Scientist: The target is a TonB-dependent receptor plug domain-containing protein from Arsenicibacter rosenii, possibly just one domain of it: MPAYLMVVDGKVMTMDEVKKNKAIDPNTIERVDVRKNEPALVLAYGPEAANGVVFVTLKKTAVVKKDPGK

The starting binder is an antibody Fv, numbered sequentially along each chain: VH: EVQLVESGGGLVQPGGSLRLSCAASGFTLSDYDIHWVRQAPGKGLEWVAKIYTGGGSTYYADSVKGRFTISADTSKNTAYLQMNSLRAEDTAVYYCSRLDFIDGIFILDYWGQGTLVTVSS VL: DIQMTQSPSSLSASVGDRVTITCRASQDIGYGLAWYQQKPGKAPKLLIYSADDLQSGVPSRFSGSRSGTDFTLTISSLQPEDFATYYCQQQSSPYPYTFGQGTKVEIK

The predicted pose of the binder on its target:
Amino acid sequence: MPAYLMVVDGKVMTMDEVKKNKAIDPNTIERVDVRKNEPALVLAYGPEAANGVVFVTLKKTAVVKKDPGK
Amino acid sequence: EVQLVESGGGLVQPGGSLRLSCAASGFTLSDYDIHWVRQAPGKGLEWVAKIYTGGGSTYYADSVKGRFTISADTSKNTAYLQMNSLRAEDTAVYYCSRLDFIDGIFILDYWGQGTLVTVSS
Amino acid sequence: DIQMTQSPSSLSASVGDRVTITCRASQDIGYGLAWYQQKPGKAPKLLIYSADDLQSGVPSRFSGSRSGTDFTLTISSLQPEDFATYYCQQQSSPYPYTFGQGTKVEIK
Repeated sequence: MPAYLMVVDGKVMTMDEVKKNKAIDPNTIERVDVRKNEPALVLAYGPEAANGVVFVTLKKTAVVKKDPGK
Repeated sequence: EVQLVESGGGLVQPGGSLRLSCAASGFTLSDYDIHWVRQAPGKGLEWVAKIYTGGGSTYYADSVKGRFTISADTSKNTAYLQMNSLRAEDTAVYYCSRLDFIDGIFILDYWGQGTLVTVSS
Repeated sequence: DIQMTQSPSSLSASVGDRVTITCRASQDIGYGLAWYQQKPGKAPKLLIYSADDLQSGVPSRFSGSRSGTDFTLTISSLQPEDFATYYCQQQSSPYPYTFGQGTKVEIK
């Protein structure tokens, strides 16, 4: 059951945790950095990182309402 | 079967308006971001706008900001692109597409067949 | 914004040829890149996501790779149905998502 390990603003999450809680709203994402094929990931993040890590940087502030014309 | 069907394209004069529709079937619209991507004749793909109806957020490309409005009607499982103050450079085939979460990555996995918008005098 | 530069803009090839298309990102995007195929009059079709992950139902003759900010789509043995235009798209920075300008693969 290998999946990418997710690191969301420094918080380590498994793919199952993200799926179970719908923990990532794509509208809050500033940047996604997919790293894989790097043995150093396992050294840094443990064996759950063996298939790769998705680093997610969230936007600094919450998005204010998006009504066009306001 | 996942399907997206665009409609509402046509011929319009500069400064005019059109509303495009993106009817979704085989999935619930509010579970996904819906994106509009356009392609001018003989040119490449240009991202235009997106909406996530579950969270109510929208984003626009700078080239259309202030002129285009994306919206949705979840009871009709349909997204819309209201295009105002149209210009010749808005002439394109407009595609809608679904952003899905695949293996930890957000990806445009299904696209409609597109609807042509022609802006000319 | 992240700019994606594809090369070549077009190429001519024969059935059975190995075809290589390159996409360069203006900054580091990790493996955050997709490849699409578009035939005339049709919508784009996803081939590859995360730079080297093959979408379900896509033939194994298609593959992707990454070296730094350079990404490659390879077709190991070109088939008649592969004559199309190919686009890359960065998936690292949403809003705006940006596409390469396309590579047209034509029959020789």

How does it sit?

Colleague: Every structure and binding effect here comes from prediction, not laboratory measurement. Light Ser92 and Tyr31 form backbone hydrogen bonds with Val32 and Val34 on a target strand, and light Asp52 and Asp53 make salt bridges with target Lys36. Heavy CDR-H2 gathers around target Asn27, while CDR-H3 covers hydrophobic residues including Met6, Pro26 and Ile29. This design is our first reference.

Scientist: What does the first round do, with heavy Phe106→Pro in CDR-H3?

Colleague: Predicted binding is about unchanged, so the reference stays. Phenylalanine rests against target Pro26 and Ile29, whereas proline meets Val32. One hydrophobic contact may be substituting for another.

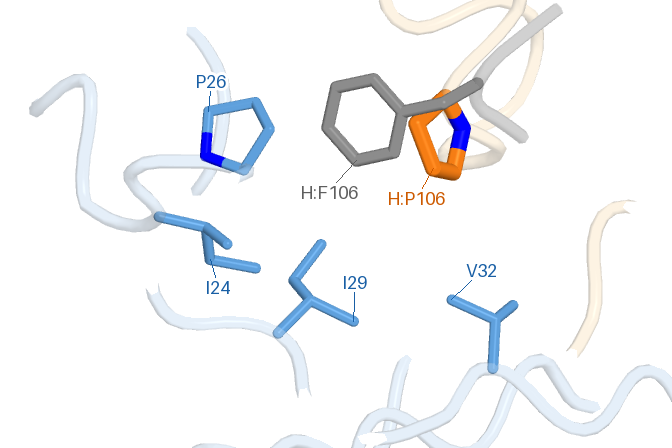
Heavy Phe106→Pro near target Pro26, Ile29 and Val32, with the old side chain gray, the new one orange and target residues blue. Each close-up shows one of several predicted models, with close polar atoms joined by dashes; the text goes by what most predictions agree on, which may be fewer bonds.

Scientist: And light Asp28→Trp, in CDR-L1?

Colleague: It makes little predicted difference and is not kept. Asp28 has a backbone hydrogen bond to target Arg31, while tryptophan only grazes Asp33. The large ring apparently finds little to cover.

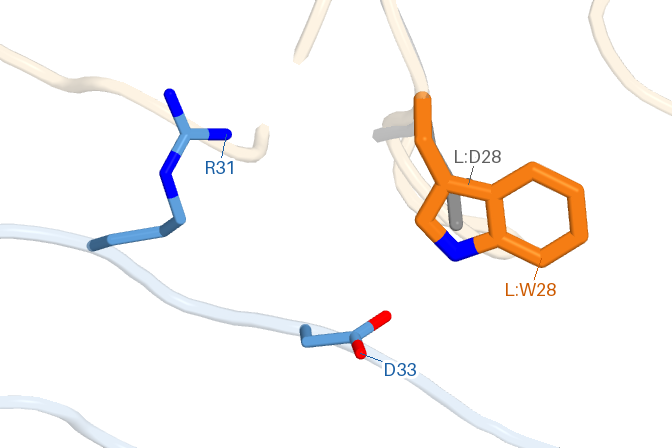
Light Asp28→Trp with target Arg31 and Asp33.

Scientist: What about light Pro94→Lys, in CDR-L3?

Colleague: That is predicted to weaken binding, so Pro94 stays. Proline sits against target Ile29, and the lysine variant cannot be placed reliably. A flexible, charged residue may suit that hydrophobic spot poorly, or the loop may need proline's rigidity.

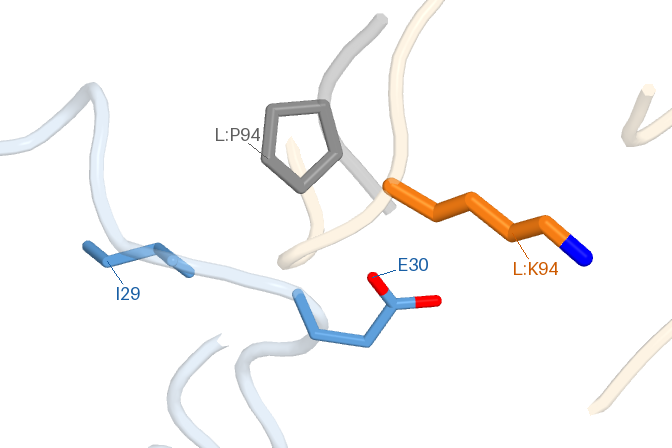
Light Pro94→Lys, laid onto the earlier design's pose, with target Ile29 and Glu30.

Scientist: How does light Asp28→Glu fare?

Colleague: Binding is predicted to stay about level, and we keep aspartate. Glutamate loses the backbone hydrogen bond and only brushes target Arg31. With tryptophan also tolerated, this side chain seems to matter little.

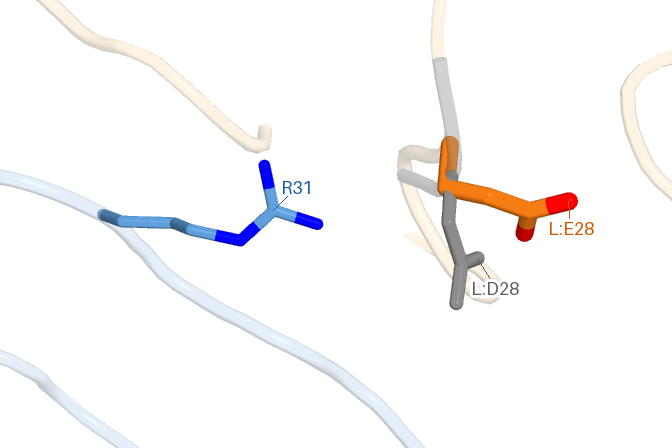
Light Asp28→Glu with target Arg31.

Scientist: What happens with heavy Ser57→Arg + light Ser50→Thr, in CDR-H2 and CDR-L2?

Colleague: The pair is predicted to strengthen binding and becomes the reference. Heavy Arg57 keeps serine's contact with target Asn27 and adds a salt bridge to Asp25. Light Thr50 retains the backbone hydrogen bond to target Lys36, adds hydrogen bonds to Tyr4 and Lys36, and packs against Val34. Heavy Leu99 and Phe101 also reach target Pro26 and Lys19, respectively. This round alone cannot divide the credit.

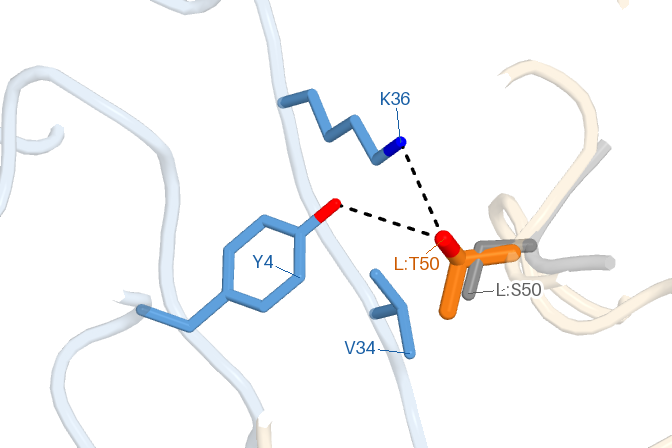
Light Ser50→Thr with target Tyr4, Val34 and Lys36.

Scientist: And light Asp53→Ile, also in CDR-L2?

Colleague: It is predicted to strengthen binding, giving a new reference. Aspartate's hydrogen bond to target Tyr4 and salt bridge to Lys36 give way to isoleucine lying against Pro2. Exposed polar contacts compete with water, so covering proline's nonpolar ring may be worth more, especially with light Asp52 available to pair with the lysine.

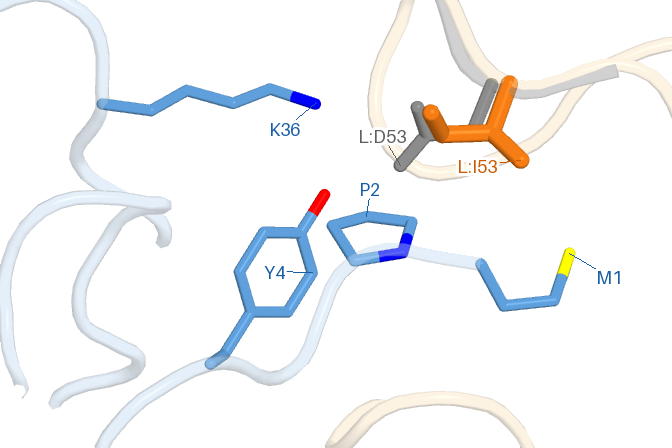
Light Asp53→Ile with target Met1, Pro2, Tyr4 and Lys36.

Scientist: What comes of heavy Tyr59→Gln + light Ser93→Thr, in CDR-H2 and CDR-L3?

Colleague: Predicted binding hardly moves, and neither is kept. Heavy Tyr59 hydrogen-bonds to target Lys59, which glutamine merely skims. At light 93, either residue only just reaches target Glu30. Both positions look peripheral here.

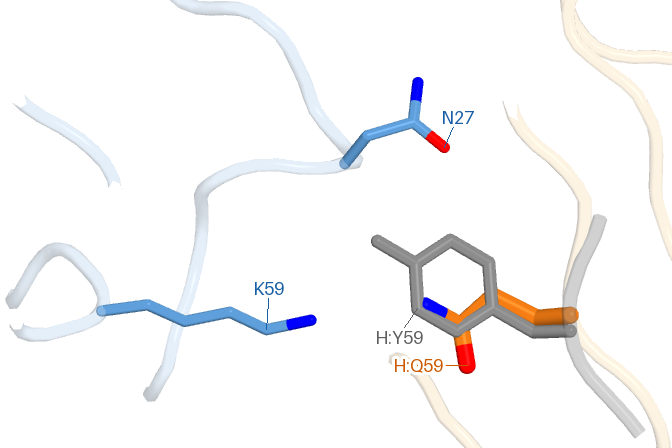
Heavy Tyr59→Gln with target Asn27 and Lys59.

Scientist: Suppose we take heavy Arg57→Ser, back to the starting residue?

Colleague: No real change in binding is predicted, and the reference retains arginine. In this reference Arg57 lies against target Asn27 without the Asp25 salt bridge, and serine hydrogen-bonds to Asn27 instead. That suggests light Thr50 supplied most of their joint gain.

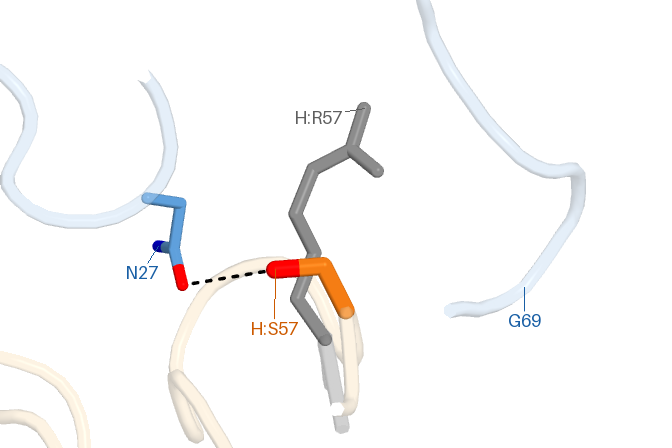
Heavy Arg57→Ser with target Asn27 and Gly69.

Scientist: What about heavy Ile105→Ala, in CDR-H3, + light Ile53→Phe?

Colleague: Together they are predicted to weaken binding greatly, so both are dropped. Heavy Ile105 only grazes target Val34, and alanine has no lasting contact. Light Phe53 covers target Met1 as well as Pro2. Despite some new contacts elsewhere, heavy Leu99, Phe101 and Phe106 lose their packing on target Pro26, Lys19 and Ile24, respectively. CDR-H3 may be seated differently, but either mutation could be responsible.

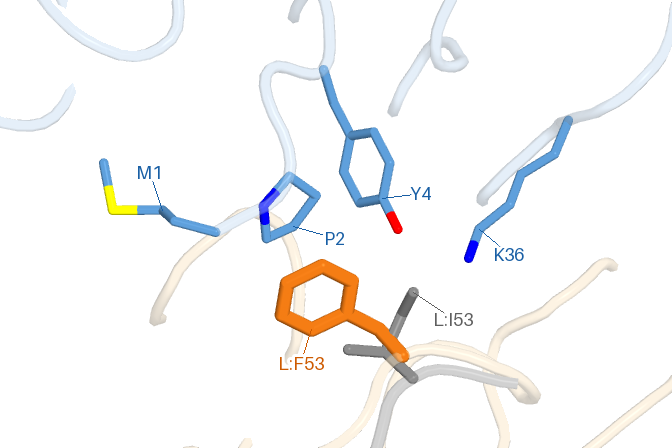
Light Ile53→Phe with target Met1, Pro2, Tyr4 and Lys36.

Scientist: And light Tyr49→Phe, in the framework?

Colleague: Removing that hydroxyl is predicted to weaken binding, so the reference stands. Neither residue touches the target consistently, and the contacts don't explain the result.

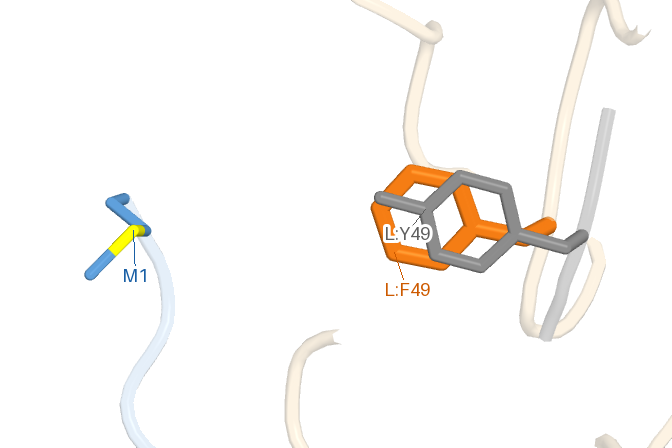
Light Tyr49→Phe with target Met1.

Scientist: How about the reversion light Thr50→Ser?

Colleague: On its own it is predicted to weaken binding, and threonine stays. Serine keeps the backbone hydrogen bond to target Lys36 but loses the Tyr4 hydrogen bond and Val34 packing. Heavy Leu99 also leaves target Pro26, though heavy Ile105 gains Val54. Threonine's methyl probably supplies nonpolar contact while helping to orient the hydroxyl.

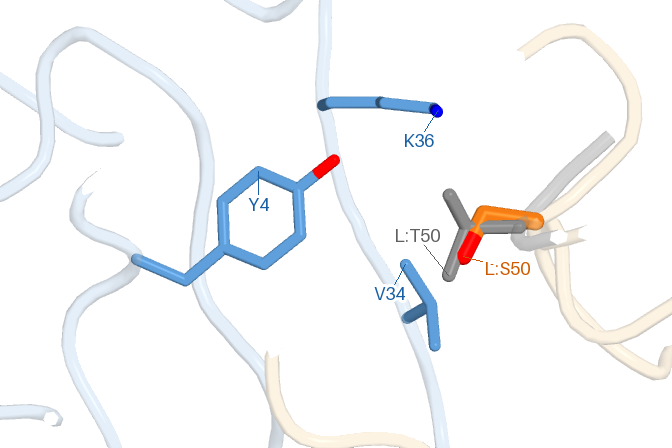
Light Thr50→Ser with target Tyr4, Val34 and Lys36.

Scientist: What does light Tyr31→Phe + Gly32→Tyr do in CDR-L1?

Colleague: It is predicted to weaken binding severely and is set aside. Light Tyr31 pairs with target Val34's backbone, packs against Val34 and Lys36, and hydrogen-bonds to Asn37, while light Gly32 just brushes Val34. The variant has no dependable pose. Phenylalanine lacks the hydroxyl, and a ring replacing glycine could crowd the strand, but we cannot separate these possibilities.

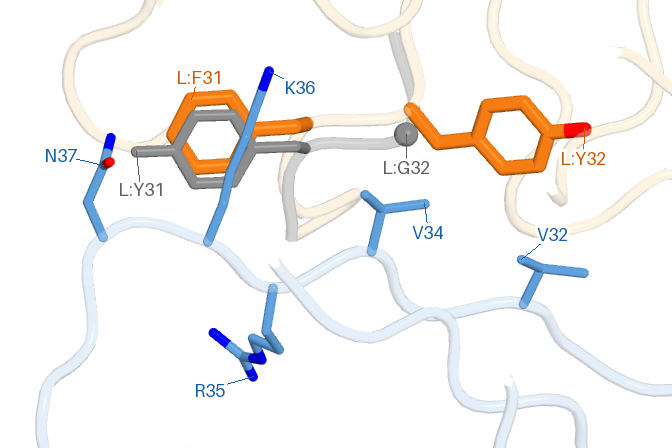
Light Tyr31→Phe + Gly32→Tyr with target Val32, Val34, Arg35, Lys36 and Asn37.

Scientist: And light Gly30→Tyr, in the same loop?

Colleague: This one is predicted to strengthen binding and joins the reference. Glycine scarcely reaches target Asp33 and Val34, whereas tyrosine lies against Asp33 and Arg35. Light Gln27 also gains a hydrogen bond to target Arg31. A ring with a polar tip plausibly suits this charged face of the strand, covering surface that glycine leaves open.

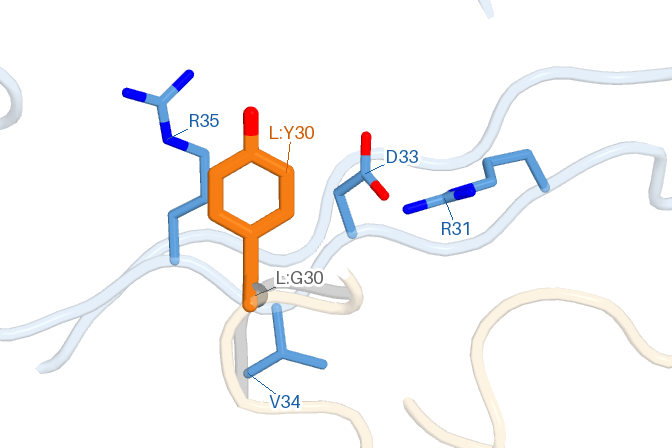
Light Gly30→Tyr with target Arg31, Asp33, Val34 and Arg35.

Scientist: What happens with heavy Gly104→Phe, in CDR-H3, + light Thr50→Ser?

Colleague: The combination is predicted to weaken binding and is not carried forward. Heavy Phe104 packs against target Met6, Val18, Ile24 and Ile29, where glycine made only glancing contacts. But heavy Leu99, Phe101 and Phe106 lose target Pro26, Val18 and Ile24, respectively, so the ring may displace its neighbors. Light Ser50 loses packing on target Tyr4 and Val34 and a hydrogen bond to Lys36. Since serine alone is already unfavorable, phenylalanine's own effect remains uncertain.

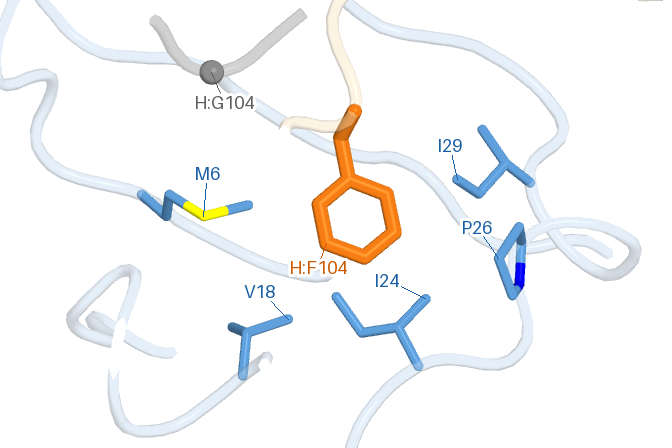
Heavy Gly104→Phe, with the old binder laid onto the new pose, among target Met6, Val18, Ile24, Pro26 and Ile29.

Scientist: What about heavy Tyr59→Arg + light Tyr49→Ile?

Colleague: These are predicted to strengthen binding, and both enter the reference. Heavy Tyr59 has no stable contact by now, while arginine hydrogen-bonds to target Asn27's backbone, despite the nearby positive charge of target Lys59. Light 49 stays out of steady contact, though light Ile53 picks up packing on target Pro2. The new hydrogen bond may help, or Ile49 may act indirectly; neither mutation is isolated.

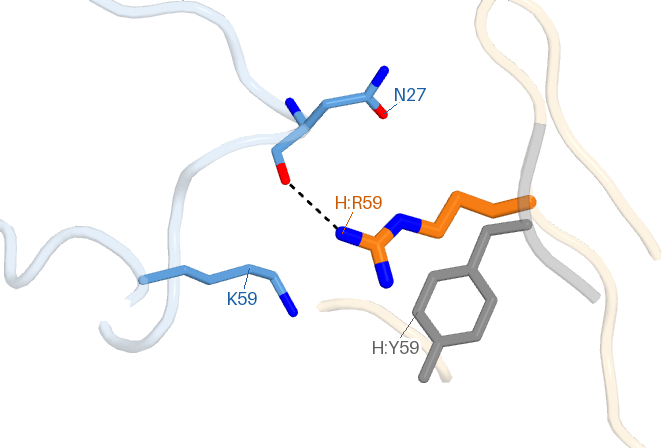
Heavy Tyr59→Arg with target Asn27 and Lys59.

Scientist: And heavy Ile102→Tyr, in CDR-H3, + light Tyr31→Ser?

Colleague: That pair is predicted to weaken binding, so the reference holds. Heavy Tyr102 reaches target Lys19, where isoleucine had no steady partner. Light Ser31 keeps the backbone pairing and the contacts with target Val34 and Lys36, but loses the Asn37 hydrogen bond. Light Ser92 trades packing for a hydrogen bond at target Arg31. Losing Tyr31's reach could explain the decline, though the heavy mutation may contribute.

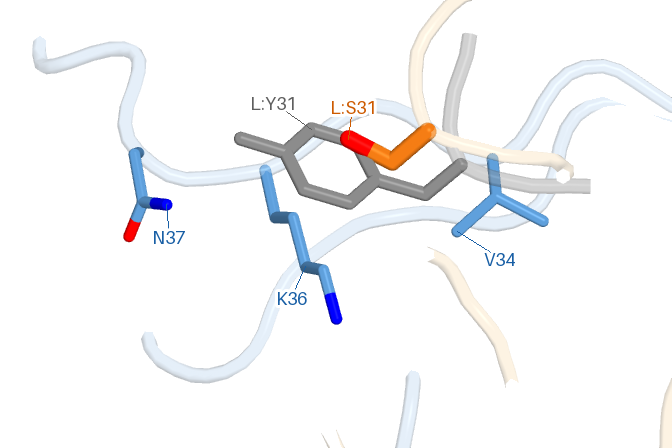
Light Tyr31→Ser with target Val34, Lys36 and Asn37.

Scientist: Which design comes out best overall?

Colleague: The one carrying heavy Ser57→Arg + Tyr59→Arg and light Gly30→Tyr + Tyr49→Ile + Ser50→Thr + Asp53→Ile. It is predicted to bind far more strongly than the start, with a confidently modelled interface: VH: EVQLVESGGGLVQPGGSLRLSCAASGFTLSDYDIHWVRQAPGKGLEWVAKIYTGGGRTRYADSVKGRFTISADTSKNTAYLQMNSLRAEDTAVYYCSRLDFIDGIFILDYWGQGTLVTVSS VL: DIQMTQSPSSLSASVGDRVTITCRASQDIYYGLAWYQQKPGKAPKLLIITADILQSGVPSRFSGSRSGTDFTLTISSLQPEDFATYYCQQQSSPYPYTFGQGTKVEIK

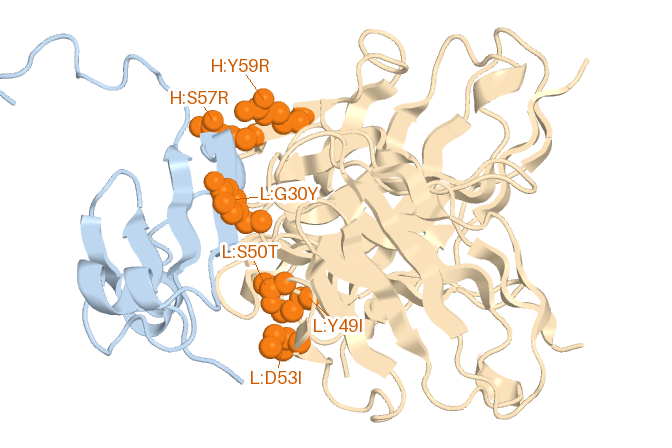
The final complex, with the target pale blue, the binder pale orange and side chains that differ from the start as orange spheres.

Scientist: So what does this target want from a binder?

Colleague: The predictions favor backbone pairing with target Val32 and Val34 through light Ser92 and Tyr31, with well-fitted side chains around it. Single mutations support an aromatic tyrosine at light 30 over target Asp33 and Arg35, threonine's hydroxyl and methyl at light 50 beside Tyr4 and Val34, hydrophobic isoleucine at light 53 against Pro2, and proline at light 94 against Ile29.

The modelled interface also has acidic light Asp52 pairing with target Lys36, hydrogen-bond donors at heavy 50 and 59 facing Asn27, and hydrophobic heavy Leu99, Phe101 and Phe106 over the surface around Met6, Val18, Ile24 and Pro26. Light 28 and heavy 57 tolerate the alternatives tried, and heavy 106 accepts proline.

The predictions argue against lysine at light 94, serine at light 50 and phenylalanine at light 49. They also suggest caution about replacing light Tyr31, enlarging light Gly32 or Ile53, or remodelling heavy 102, 104 and 105, although that evidence comes only from paired mutations. A new contact is most promising when the surrounding ones survive.